Side-chain replacements in a minibinder against a PTS EIIA component

The target was the ascorbate-specific PTS system EIIA component from Bacillota.

Target sequence: MIKKEHIKTIESVGSWEEAIWIASEPLLQDQSITEQYVQKMISNVREMGPYIVISNDIAIPHARPEDGVLKTAVALLKLKDRVVFSPEKSVNTILVLAGSSNGSHINILRDISMILSNKENYQKLIDADDVNVLYTILNGKEV

Starting binder: MSEELDFEEEYELIKIRLKILAMMGEKPSPEMEERIKSILERASKNGDPKIGKELLELYEEVNKKAQ

Predicted complex (target, then binder):
């Protein structure tokens, strides 16, 4: 599901917009997405509210394939200090989803759903701040 | 732009949110209840009763598991 190079852990960010940009940096660097895709993810949240906040801990920013996805990819940013999307919605885990087709986009959402619907996996994911642990959880690999 | 694509993504998102709530034994927020109502109205408008039934079953499961 996710490359280890697409996982980052940092202390904090100044805003949820910055969080989306920083989470997207690995995908920009390997040309999986364009800057327009990042801008579209941000504008979607501004226009529709923080609909991408799926729990008390996790946001999954995304836009449409035609908004600038070059290759299907996922990125994760873990924050030690939570970032606020709205007064009642803050997160420590940001999963940027980029599907190069509508089918890939929906499949990524369903894969995320399966991982997060297991209480043990969910708890491990929100508690982890180690890139290798996060990688293992998201790819379902046992060690 | 495309209402069909936005609807499918929004539906998958609300399902993820409901599954997490059921897992945690938590109740939907007022904001989530408004989104569920909106999705049900759009499913009815599009003539897709299977989406409405699936969503209501998941919503009932969430409320059953909430403390």
């Amino acid at each position: 599901m996710i490359k280890k190079e697409h996982i980052k852990t940092i202390e904090s960010v100044g805003s949820w917009e910055e969080a989306i940009w920083i989470a997207s940096e690995p995908l920009l660097q390997d040309q999986s997405i364009t800057e327009q895709y990042v801008q579209k993810m941000i504008s979607n949240v501004r226009e529709m509210g923080p609909y991408i906040v799926i729990s008390n801990d996790i946001a999954i920013p995304h836009a449409r394939p035609e908004d600038g996805v070059l290759k299907t990819a996922v990125a994760l940013l873990k924050l030690k200090d939570r970032v606020v999307f709205s007064p009642e919605k803050s997160v420590n885990t940001i999963l940027v989803l980029a599907g190069s087709s509508n089918g890939s986009h929906i499949n990524i959402l369903r894969d995320i759903s399966m991982i997060l619907s297991n209480k043990e996996n969910y708890q491990k994911l929100i508690d982890a701040d180690d890139v290798n642990v996060l990688y293992t959880i998201l790819n379902g690999k046992e060690v | 732009m495309s209402e069909e694509l936005d609807f499918e993504e929004e539906y998958e998102l609300i399902k993820i949110r409901l599954k997490i709530l059921a897992m945690m034994g938590e109740k939907p927020s007022p904001e989530m209840e408004e989104r569920i109502k909106s999705i049900l109205e759009r499913a009815s408008k599009n003539g897709d009763p299977k989406i409405g039934k699936e969503l209501l079953e998941l919503y009932e499961e969430v409320n059953k598991k909430a403390q």

All structures and effects described here were computed, not measured by experiment.

The first variant, D to L at position 6 and L to Y at position 13, was predicted to bind less tightly than the starting binder. L6 reached the target's M48, and Y13 added hydrogen bonds to its H62 and I60 backbone. However, the binder's E12 stopped packing against target L109 and R110, perhaps a cost of accommodating the ring.

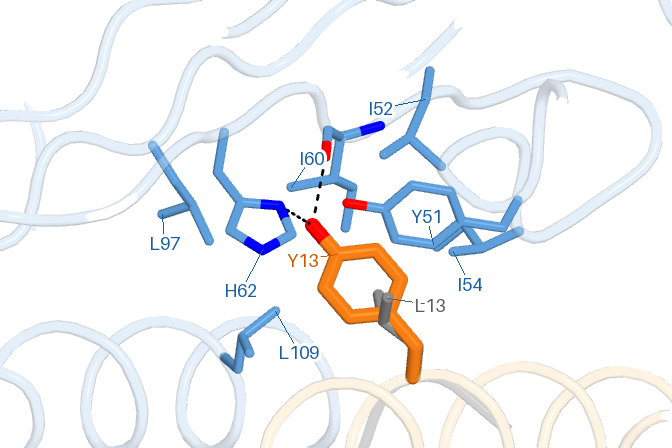
L to Y at position 13 near target Y51, I60 and H62, with the old side chain gray, the new one orange and target residues blue. Only one of the repeated predictions is pictured each time, with dashes for its possible hydrogen bonds; the discussion ignores those that don't recur across predictions.

E to L at position 8 with I to M at position 16 compared favorably with the start in prediction and became the parent sequence. L8 offered a hydrophobic partner to the target's I106. Flexible M16 traded target L109 for I60 and I112, possibly fitting that nonpolar patch better than branched isoleucine.

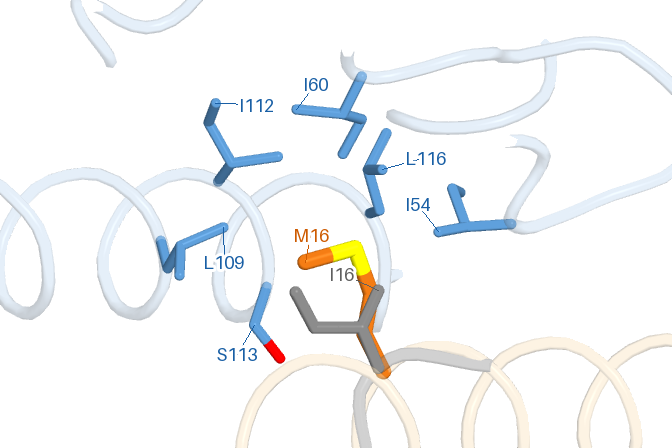
I to M at position 16 near target I54, I60, I112 and S113.

With D to N at position 6, K to E at 19 and M to V at 23, predicted binding went down. Neutral N6 gave up a salt bridge to the target's R64, and shorter V23 no longer reached its N118 or Y122. A hydrogen bond from E19 to target S113 apparently did not compensate.

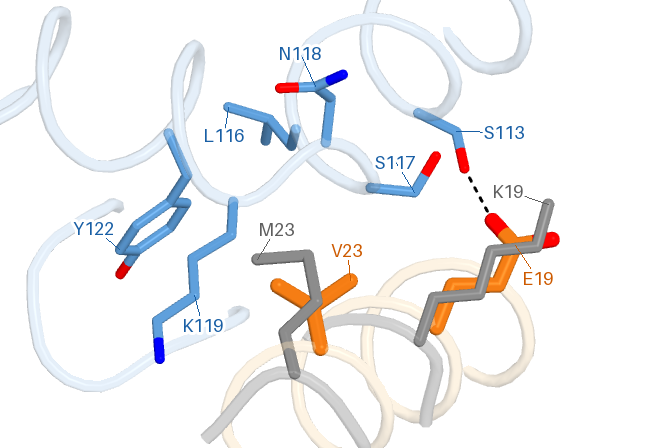
M to V at position 23 and K to E at 19 near target S113, S117 and Y122.

After L to E at position 5, E to A at 10 and M to K at 23, the modelled binder held on far more loosely than the parent sequence. E5 hydrogen-bonded to the target's N102 but left I106, while K23 kept only target S117. Both put charge where hydrophobic side chains had packed, a plausible cause.

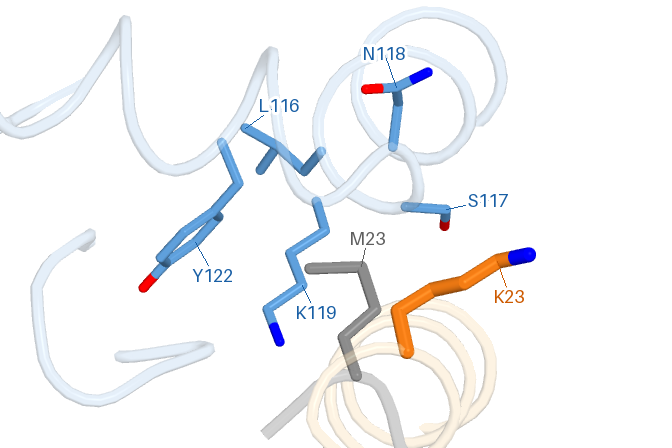
M to K at position 23 near target S117, K119 and Y122.

For L to F at position 8, E to K at 12 and K to R at 19, predicted affinity fell sharply. No reliable binding arrangement emerged, so there were no new contacts to read. E12 had formed a salt bridge with the target's R110, which lysine would be expected to repel.

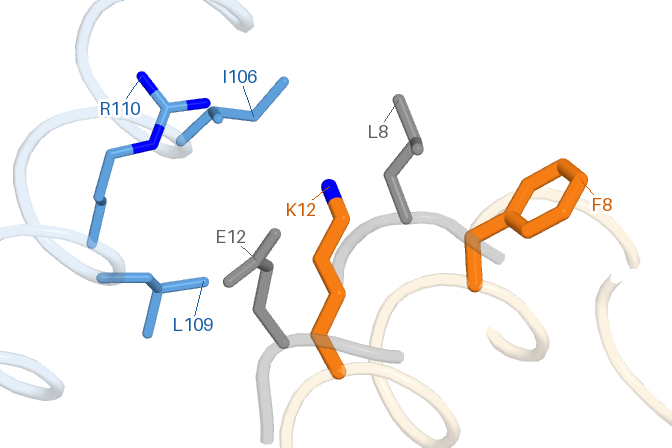
E to K at position 12 and L to F at 8 near target I106, L109 and R110.

E to A at position 10 with M to F at 24 gave a predicted gain and became the parent sequence. A10 let go of the target's Y51, but the broad F24 ring packed against target K119 as well as Y122, which may have outweighed that loss.

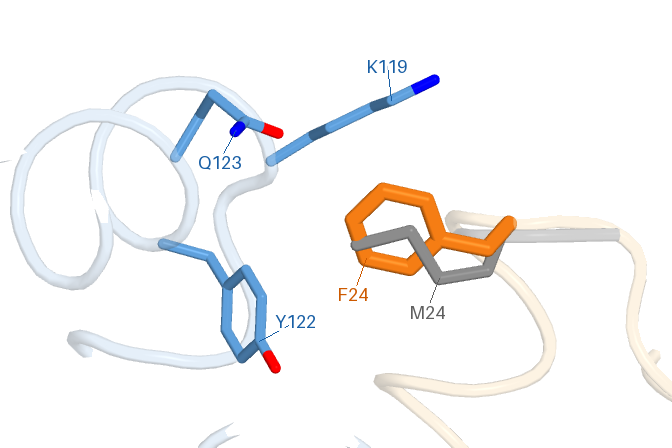
M to F at position 24 near target K119, Y122 and Q123.

L to A at position 21 with I to V at 39 was expected to bind about as tightly as the parent sequence, which stayed in place. Neither position touched the target consistently before or after, probably explaining why smaller side chains mattered little.

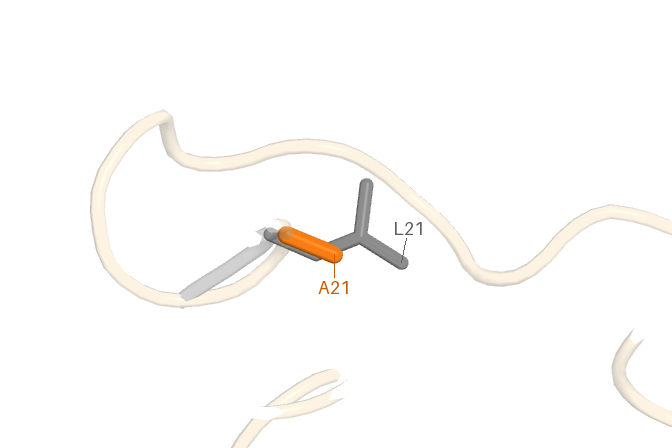
L to A at position 21, with no target residue close enough to draw.

S to D at position 2, E to D at 9 and A to L at 22 came out ahead in prediction and formed the next parent sequence. D2, in a loop, gained a hydrogen bond to the target's N102. Shorter D9 retained hydrogen bonds to target H62 and H105, while L22 made no lasting contact. On the binder's second helix, R35 picked up a hydrogen bond to the target's M48 backbone. No single replacement could be credited.

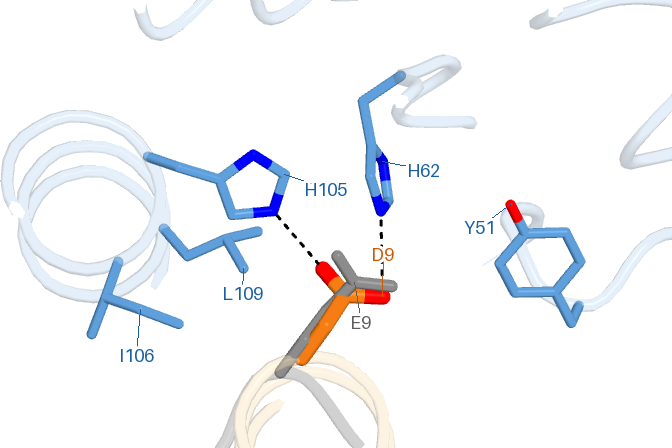
E to D at position 9 near target H62, H105 and L109.

With D to E at position 9, M to K at 23 and L to I at 40, computed binding dropped steeply. E9 kept the same histidine contacts, and position 40 stayed off the interface. K23 again touched only the target's S117, losing L116, N118, K119 and Y122, which made it the likeliest cause.

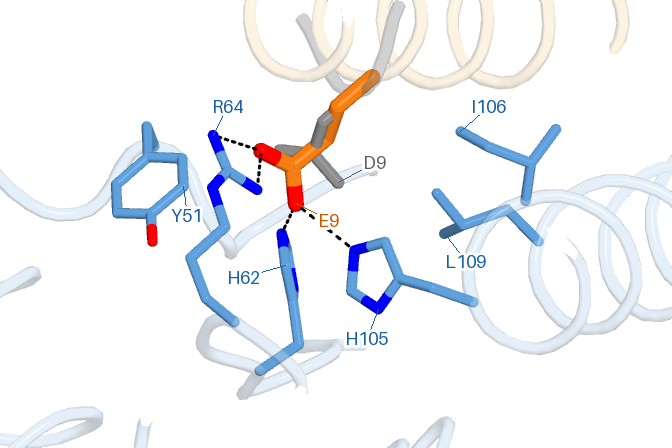
D to E at position 9 near target H62, R64 and H105.

After E to M at position 12, M to Q at 16 and K to E at 19, the predicted hold was much looser than the parent sequence's. M12 lost the salt bridge to target R110, polar Q16 only grazed target I54, and E19 left target S117. The middle of the binder's first helix seemed to have lost its anchors.

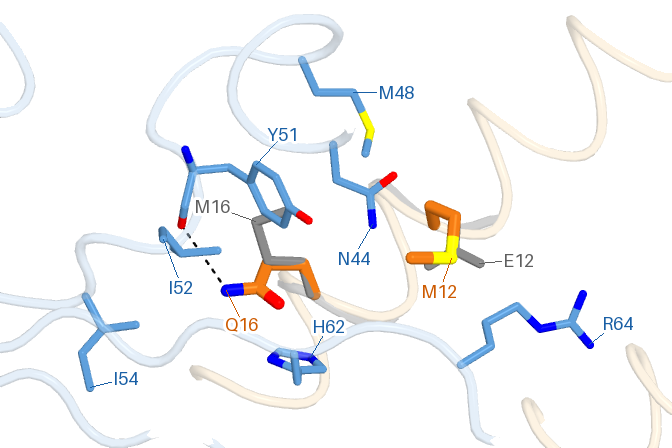
M to Q at position 16 and E to M at 12, with the old binder laid onto the new pose and target Y51, I54 and H62 drawn.

For D to E at position 2 with F to V at 24, predicted affinity decreased. E2 lost the hydrogen bond to the target's N102 despite keeping its charge, and V24, presumably too short, reached neither K119 nor Y122 on the target.

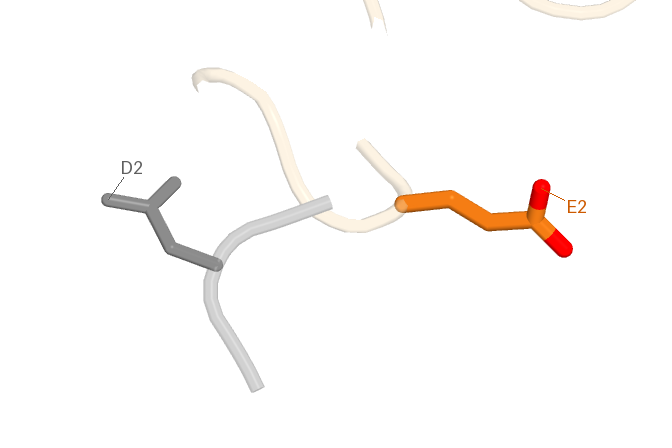
D to E at position 2, with the old binder laid onto the new pose and no target residue close enough to draw.

R to Y at position 17 with K to P at 19 brought a large predicted loss. The binder sat differently, with Y17 on the target's Y51 instead of I54, and P19 on its I106 instead of S117. Proline lacks the backbone hydrogen that a helix needs and may have disturbed this one.

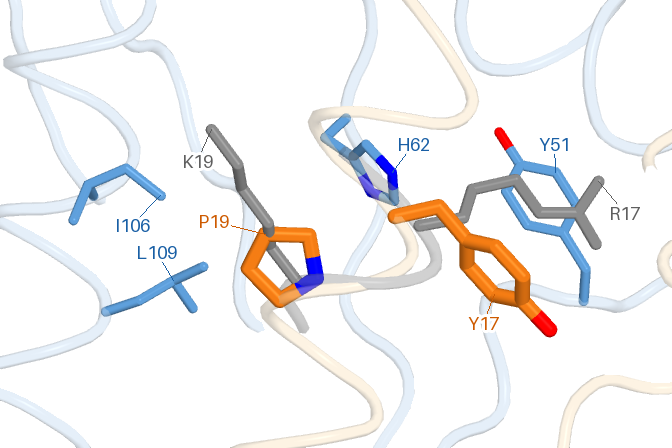
R to Y at position 17 and K to P at 19, with the old binder laid onto the new pose near target Y51 and I106.

L to I at position 13 with M to H at 16 was expected to bind about as well as the parent sequence and was not carried forward. I13 preserved packing on the target's Y51 and H62. H16 kept target I54, I112 and S113 and exchanged I60 for L116, suggesting that a ring could fill this site despite some polarity.

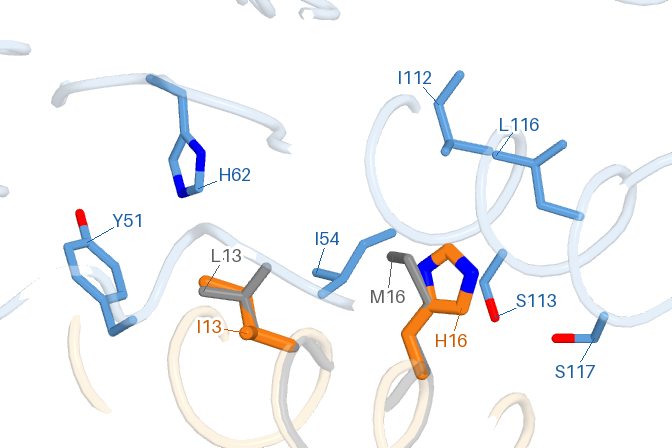
M to H at position 16 and L to I at 13 near target Y51, I54, H62 and I112.

D to Y at position 2, E to D at 12 and R to Y at 35 compared very poorly with the parent sequence in prediction. D12 maintained the salt bridge to target R110, but neither tyrosine found a stable contact. Losing the hydrogen bonds to target N102 and M48 probably contributed.

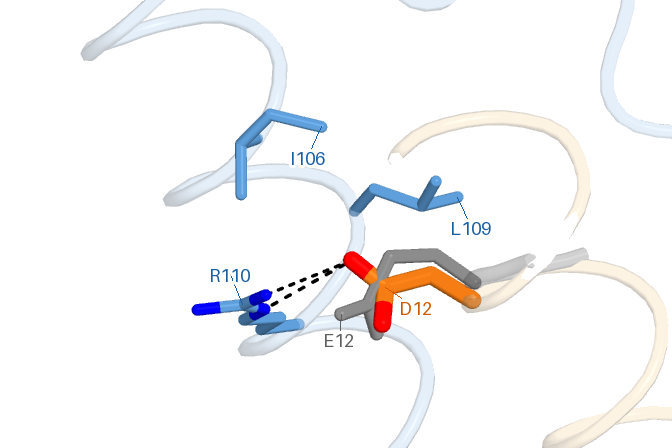
E to D at position 12 near target I106, L109 and R110.

With R to V at position 17, F to E at 24 and R to Y at 35, predicted binding fell a long way. V17 removed a positive charge near the target's K89, but the binder's E31 lost its salt bridge to that lysine. E24 replaced aromatic packing with a likely repulsion from target D57, and Y35 again lacked the hydrogen bond to target M48.

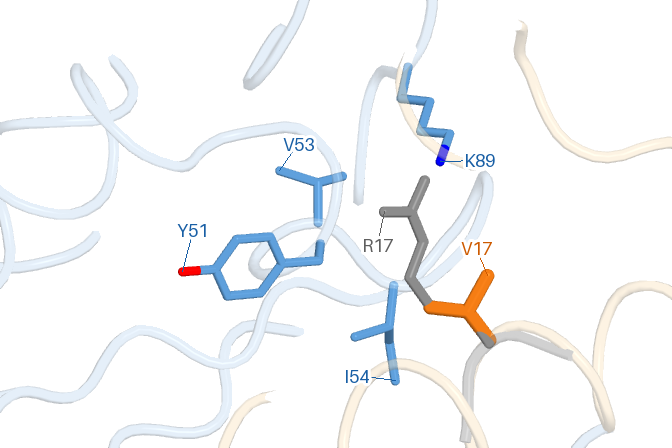
R to V at position 17 near target I54 and K89.

After D to E at position 6, K to R at 19 and I to D at 20, the modelled grip was far weaker than the parent sequence's. The binder shifted, E6 and R19 lost their contacts, and D20 hydrogen-bonded to target H62 and H105. Its charge probably suited isoleucine's old site, against target L116 and Y122, poorly.

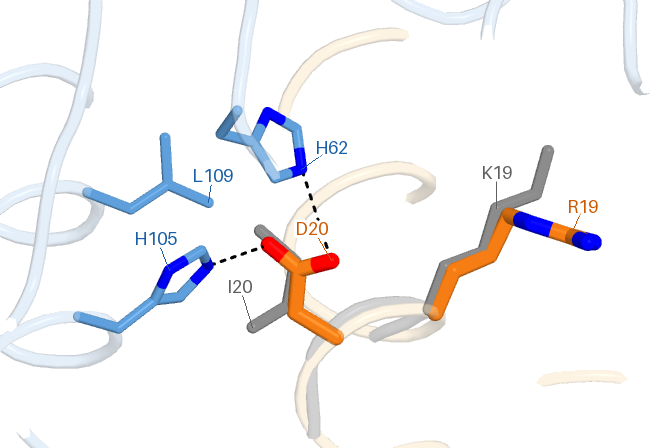
I to D at position 20 and K to R at 19, with the old binder laid onto the new pose near target H62 and H105.

For L to W at position 8 with I to V at 20, predicted affinity declined. W8 packed on the target's I106, but smaller V20 kept only target Y122 and lost S55 and L116, suggesting an underfilled site.

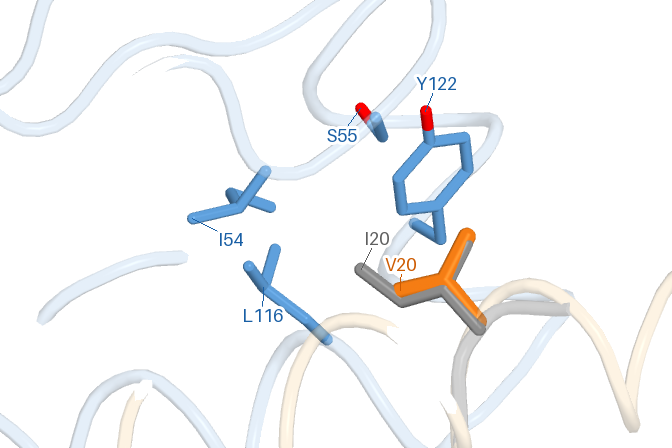
I to V at position 20 near target S55, L116 and Y122.

The best design overall was predicted to bind far better than the start, with a confidently modelled interface. It carried S to D at position 2, E to L at 8, E to D at 9, E to A at 10, I to M at 16, A to L at 22 and M to F at 24.

Final binder: MDEELDFLDAYELIKMRLKILLMFGEKPSPEMEERIKSILERASKNGDPKIGKELLELYEEVNKKAQ

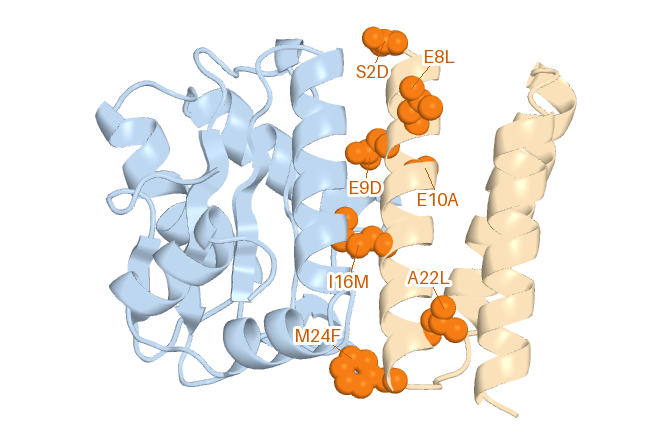
The final complex, with the target pale blue, the binder pale orange and side chains that differ from the start as orange spheres.

For this target, the predictions favored a helix with a well-filled hydrophobic face. Binder L5 lay against target I106, L13 against Y51 and H62, and M16 against I54, I60 and I112. Binder I20, M23 and F24 gathered around target Y122. Isoleucine at 13 and histidine at 16 were tolerated together.

The favored polar contacts were acidic binder residues at 2, 6, 9, 12 and 31, facing target N102, R64, the H62 and H105 pair, R110 and K89, respectively. Binder R35 added a hydrogen bond to the target's M48 backbone.

The predictions argued against charged or smaller side chains at binder positions 20, 23 and 24, losing the acid at 12, tyrosine at 35, and proline within the binding helix. Because every variant combined replacements, these preferences remained inferences from recurring patterns and contacts.